The target is a DUF2384 domain-containing protein from Chromatiaceae: MTAQPRLFSPKVLPMAPGAQPPGSQGDGVLEQLGLPAERAELVAEIRLGFPVVVVERLVNALQLPQHLLLRIARIAPATLARRRRTPDARLSPDESDRLYQIASTFRNAVALFEGDAAAAAGWLKEPAKALGGVAPIELLDTGAGAAEVSDLIGRLEHGVYA

The starting design is a 90-residue minibinder: MSDLKWTEEFKDALADLVDGGDFKKFAKAFAKKQGGSEKDIEELAKILVEEGKKSKNPEEARKRASKNKFVKKMRKKYDFVEILMDLLLF

In silico complex, binder last:
């Protein structure tokens, strides 16, 4: 059994398996959201604006309330609801870039948990001592906060297991 | 409070609130999922939308709304007030 539902264990610091398995499982996350994995295509999609369905897919992947994801990504809920009345509605480039910041951090967390997306989502939502008691997901509303979370993931991947 | 699932009715009510100020329609749709008094939710929504309009940014709007006497009373009564702030203060 590779995935473990740890959704209600807020006391557990990410206890990633100590082994670094071949082929860490972060590389399919963007495709699961309906986003291109190739960098040039992804940049073009951000500039065009993601389809609004990406919001729902990320809500599902992170197991977050939609209003919380929208607050972190700074996407106005009423505006999003109005956009969905238009066929093929898209987010703005700025909204898409912020959503990508959250999605890419999630991808990195999935890799940390060796492809266990549920464990990664749980970890993002649990307060972390390394972040001063703040849950990683709460820091993803700014580039600086996202960088702090990314640095933490990097430290955990390099075997700071003590 | 569990995740607020966005039904088509709720999305329509939220979109129309921005365009026409139909607070009763919004309150009915919100209460259908979260419970609570439609009258309380209608009044909360009116206050929150007004505070958003008066404020330069969402942080100021939330600060001002949190000082409102009715909002304080409703925070003691309902856990979903934070959800309403997230939905309406932009």
């Amino acid at each position: 059994m590779t995935a473990q539902p740890r959704l209600f264990s807020p006391k557990v610091l990410p206890m990633a398996p100590g082994a670094q398995p071949p082929g860490s499982q972060g590389d399919g996350v963007l495709e699961q959201l309906g986003l291109p994995a190739e960098r040039a295509e992804l940049v073009a999609e951000i500039r065009l604006g993601f389809p609004v369905v990406v919001v729902e897919r990320l809500v599902n992947a992170l197991q977050l309330p939609q209003h919380l994801l929208l607050r972190i990504a700074r996407i106005a809920p009423a505006t999003l609801a109005r956009r969905r009345r238009t066929p093929d509605a898209r987010l703005s480039p700025d909204e898409s870039d912020r959503l990508y910041q959250i999605a890419s951090t999630f991808r990195n967390a999935v890799a940390l948990f060796e492809g266990d997306a549920a464990a990664a989502a749980g970890w993002l939502k649990e307060p972390a001592k390394a972040l001063g008691g703040v849950a990683p997901i709460e820091l993803l509303d700014t580039g600086a906060g996202a960088a702090e979370v990314s640095d933490l993931i990097g430290r955990l991947e390099h075997g700071v297991y003590a | 409070m569990s995740d607020l699932k966005w039904t088509e009715e709720f999305k329509d009510a939220l979109a129309d609130l921005v365009d026409g100020g139909d607070f009763k329609k919004f309150a009915k749709a919100f209460a259908k999922k979260q419970g609570g008094s439609e009258k309380d939710i209608e009044e909360l929504a009116k206050i929150l939308v007004e505070e958003g309009k008066k404020s330069k940014n969402p942080e100021e709007a939330r600060k001002r709304a949190s000082k409102n006497k009715f909002v304080k009373k409703m925070r003691k009564k309902y856990d979903f007030v934070e959800i309403l702030m997230d939905l309406l203060l932009f």

The site is mostly helical and rich in arginine. Target residues Q66, H67, L70 and R71 form one stretch, and a short loop leads to another with P77, A78, A81, R82, R84 and R85. The binder's first helix lies against the second stretch, while its sixth helix reaches H67, R71 and P77 on the target.

All structures and changes in binding here come from computer prediction, not from experiments. Each mutant is built on, and compared with, the best design so far, called the parent.

What does A15V do to a spot in the binder's first helix where alanine rests against target A81 and R82? It is predicted to destabilize the complex severely. No reliable bound arrangement emerges, so there are no new contacts to read. Valine's branched side chain may be awkward to seat in this particular parent.

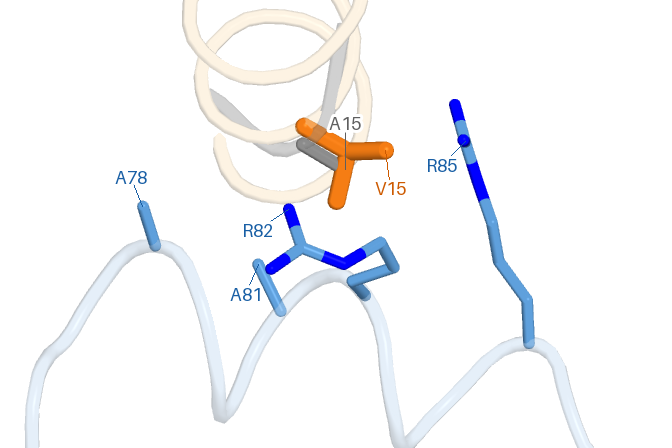
A15V near target A78, A81, R82 and R85, with the old side chain in gray, the new one in orange and target residues in blue. Only one of the repeated predictions is pictured each time, with dashes for its possible hydrogen bonds; only those that persist from model to model count as bonds in the text.

How about D16E, which lengthens a binder side chain that forms a salt bridge with target R85? Predicted affinity is far lower, and the binder's placement becomes uncertain. Glutamate keeps the negative charge, so the trouble may lie in its extra reach and flexibility.

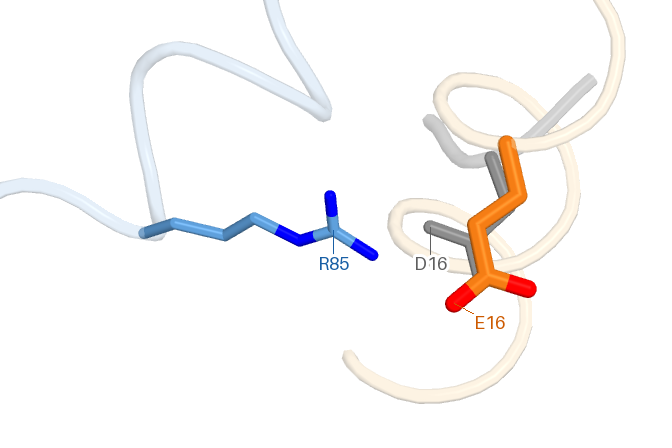
The binder's D16E swap beside target R85.

What happens with A29V, in the binder's second helix, where alanine has no lasting contact with the target? The swap is predicted to be neutral, and the parent stays. Valine makes no steady contact either. A salt bridge appears elsewhere, between binder E8 and target R84, without noticeably moving the ranking.

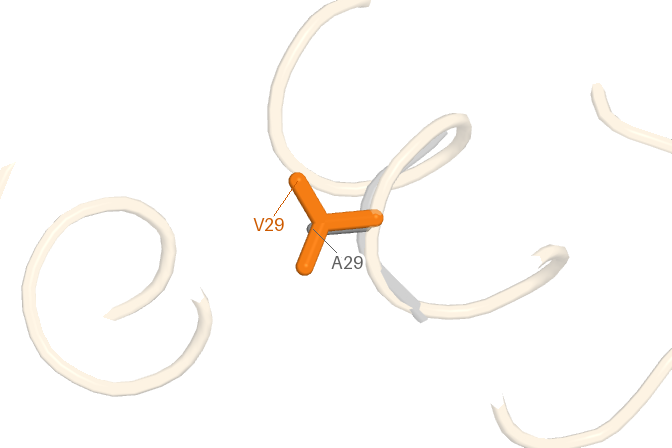
The binder's A29V swap, with no target residue close enough to draw.

Where does A15L land, putting leucine in place of the binder alanine that touches target A81 and R82? This mutant ranks far lower. Its binding geometry is unresolved, but leucine is much larger than alanine and plausibly crowds a place where two helices come close.

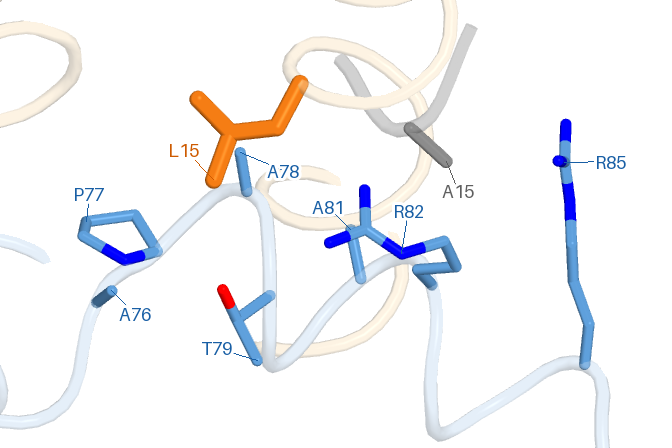
The binder's A15L swap among target A76, P77, A78, T79, A81, R82 and R85.

What comes of I83Q in the binder's sixth helix, where isoleucine lies against target H67? It is predicted to be strongly deleterious, leaving no trustworthy model of the complex. A polar amide is probably a poor substitute for the hydrocarbon surface that covers the histidine.

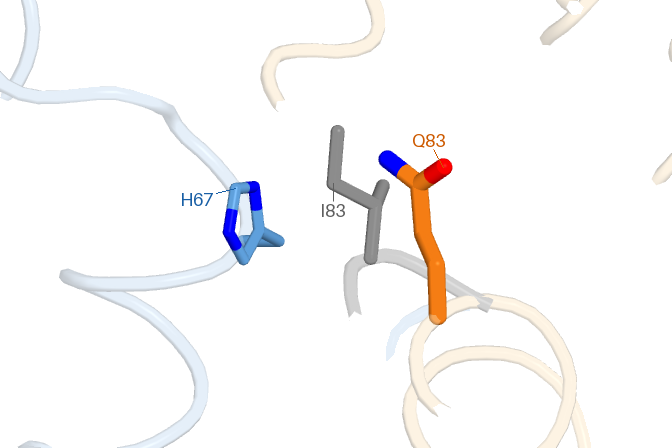
The binder's I83Q swap next to target H67.

What if two swaps come together as A15V/A29V, changing both the binder alanine against target A81 and R82 and the one away from the interface? The pair is predicted to stabilize the complex and becomes the parent. Binder V15 now touches target A81, R82 and R85. Binder K11 also settles against target A81, and binder D86 against target R71. In exchange, binder D12 loses its backbone hydrogen bond to target R85, binder D16 its salt bridge to that arginine, and binder L14 its contact with target A81.

Alone, A15V ranks far lower and A29V is neutral, so the gain belongs to the combination. Perhaps V29 adjusts the binder's helices so that V15 fits, though the contacts do not show how.

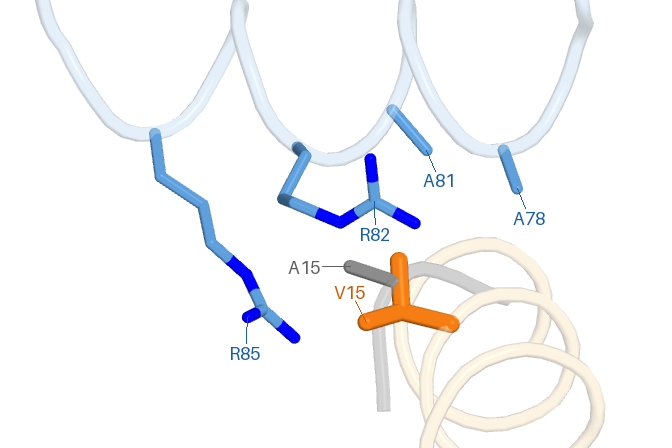
The A15V swap of the double mutant, with target A78, A81, R82 and R85.

How does D19S fare, given that the binder's aspartate forms a salt bridge with target R82 in this parent? It ranks far lower, and the binder cannot be placed with confidence. Serine can make hydrogen bonds, but it is shorter and uncharged, so losing the ion pair is the likely cost.

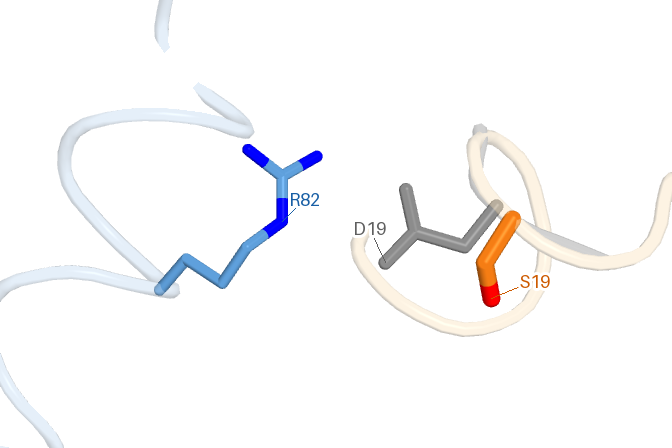
The binder's D19S swap facing target R82.

And D19Y, which trades the same partner of target R82 for an aromatic ring? Predicted affinity falls sharply, with no dependable pose to inspect. Tyrosine can stack against arginine in principle, but a small and a large neutral residue both do badly here, which suggests that the charge matters.

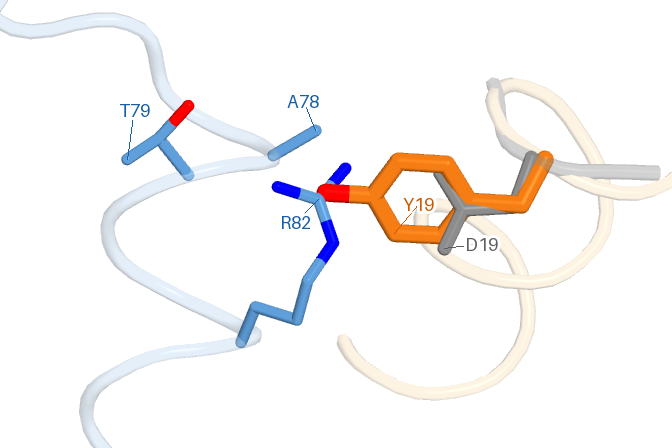
The binder's D19Y swap with target A78, T79 and R82.

What is the effect of D86E, where the binder's aspartate nestles against target H67 and R71, hydrogen bonding to the first and forming a salt bridge with the second? The swap is predicted to destabilize the complex greatly, and the bound geometry is left in doubt. With two partners to satisfy, the acid may be better positioned on the shorter side chain.

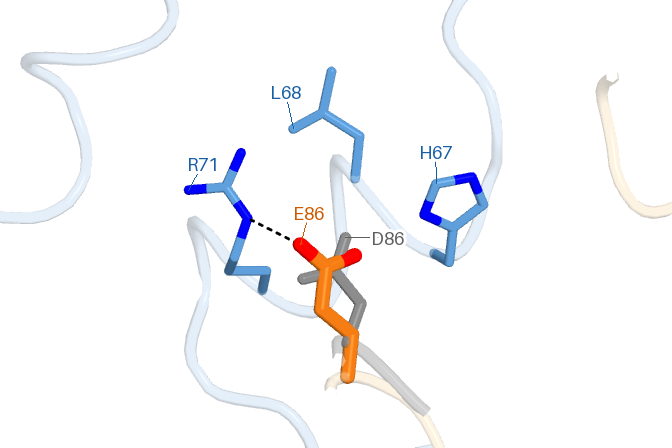
The binder's D86E swap alongside target H67, L68 and R71.

What about V18M, at a first-helix position where the binder's valine touches target A78? Predicted affinity is higher, and M18 joins V15 and V29 in the parent. Methionine touches the same alanine, so no new partner explains the gain. Its longer, flexible side chain may simply mold better to that small nonpolar surface.

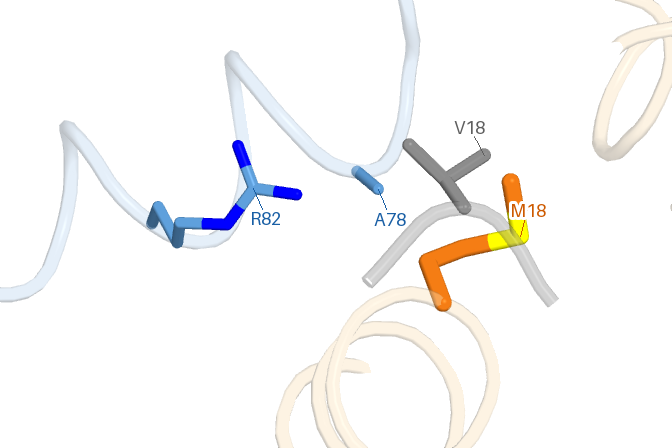
The binder's V18M swap near target A78 and R82.

How does the complex respond to D86W, which puts tryptophan in place of the binder acid held by target H67 and R71? The change is predicted to be highly deleterious, and no convincing arrangement of the two chains results. Tryptophan cannot form the salt bridge, and its bulk probably adds to the problem.

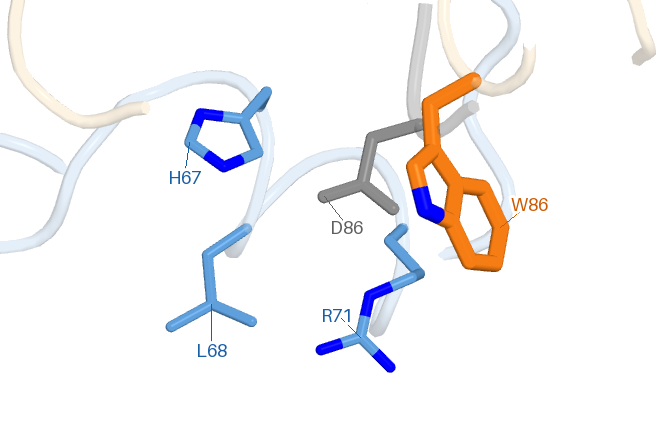
The binder's D86W swap with target H67, L68 and R71.

What does reversing a charge with K11D do, where the binder's lysine leans on target A81? This swap is predicted to be beneficial and is carried forward. Binder D11 keeps the contact with target A81 and adds a salt bridge to target R84, while binder W6 now also lies against that arginine. In the starting design the lysine sits close to R84, positive beside positive, so the likely gain comes from offering the arginine an opposite charge.

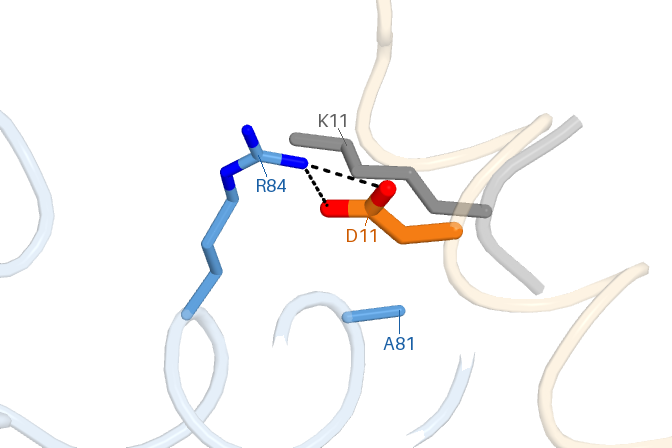
The binder's K11D swap beside target A81 and R84.

Next door, what follows from D12N, which neutralizes a binder aspartate paired with target R85? Predicted affinity is essentially unchanged, so the parent keeps D12. Asparagine makes a hydrogen bond to the same arginine in place of the salt bridge, which seems to be a fair exchange at this position.

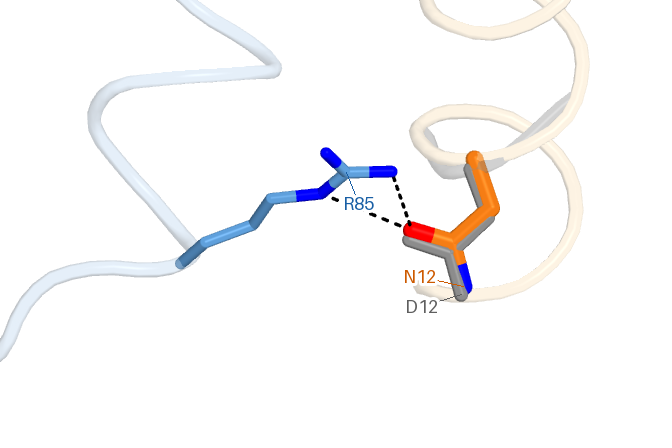
The binder's D12N swap next to target R85.

How does D86E behave now that the parent carries M18 and D11, with the binder's aspartate still engaging target H67 and R71? The mutant ranks lower and is set aside, although the drop is smaller than before. Glutamate retains the hydrogen bond, the salt bridge and the packing. Elsewhere, binder W6 loses touch with target R84, and binder R62 is no longer near the like charge of target R71. That second change should be welcome, so the contacts give only a partial explanation. The longer side chain may keep its partners by nudging the binder out of its preferred position.

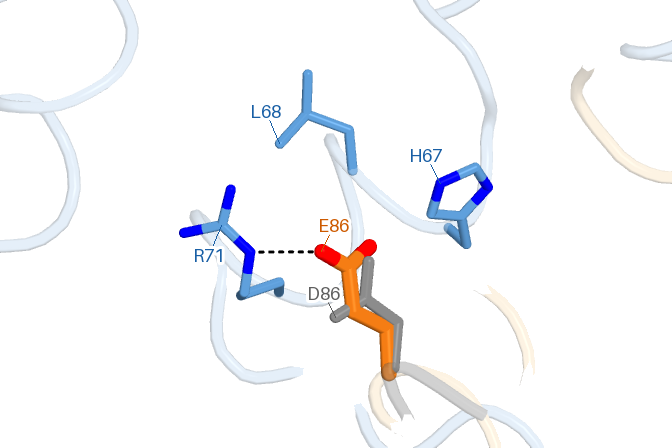
D86E in the binder carrying M18 and D11, with target H67, L68 and R71.

What happens with S2T/L14K, which changes a binder loop serine with no steady target contact and a first-helix leucine resting on target P77 and A78? Together they are predicted to destabilize the complex badly, and the binder has no well-defined place on the target. A charged lysine against a nonpolar patch is the likelier cause, but neither swap is tested alone.

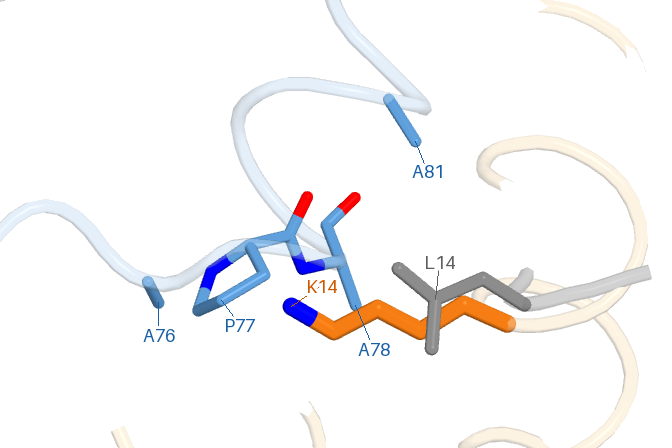
The L14K swap of the double mutant, with target A76, P77, A78 and A81.

The best design overall carries K11D/A15V/V18M/A29V, ranks far above the start and has a confidently predicted interface: MSDLKWTEEFDDALVDLMDGGDFKKFAKVFAKKQGGSEKDIEELAKILVEEGKKSKNPEEARKRASKNKFVKKMRKKYDFVEILMDLLLF

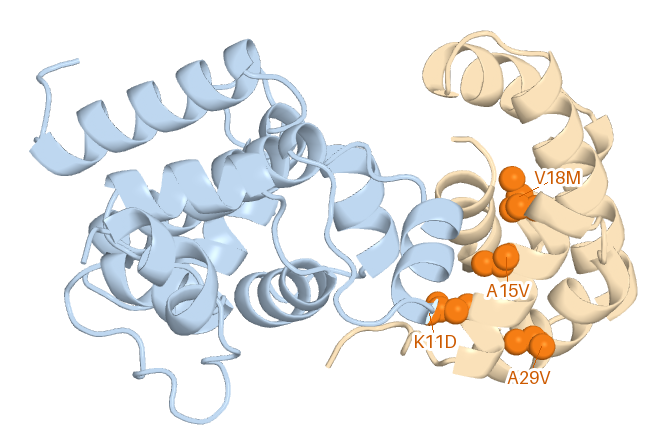
The whole final complex, with the target in pale blue, the binder in pale orange and the side chains that differ from the start as orange spheres.

For this target, the predictions favor a nonpolar center bordered by acids. In the center, binder L14, V15, M18, L87 and F90 cover the target's patch of A76, P77, A78 and A81, while binder W6 spans target Q66, L70, P77 and R84. The roles of W6, L87 and F90 rest on modelled contacts alone, since none is swapped. On the binder, methionine is preferred to valine at 18, and isoleucine to glutamine at 83, against target H67. Valine at binder position 15 is favored only in company with V29.

Around that center, the predictions favor aspartates facing the target's arginines: binder D11 with R84, binder D19 with R82, and binder D86 with R71 and nearby H67. Binder position 12 is more forgiving, meeting target R85 about equally well with aspartate or asparagine. The binder changes to avoid are removing the charge at 19, lengthening the acid at 16 or 86, placing leucine at 15 or tryptophan at 86, and probably putting a positive charge at 14.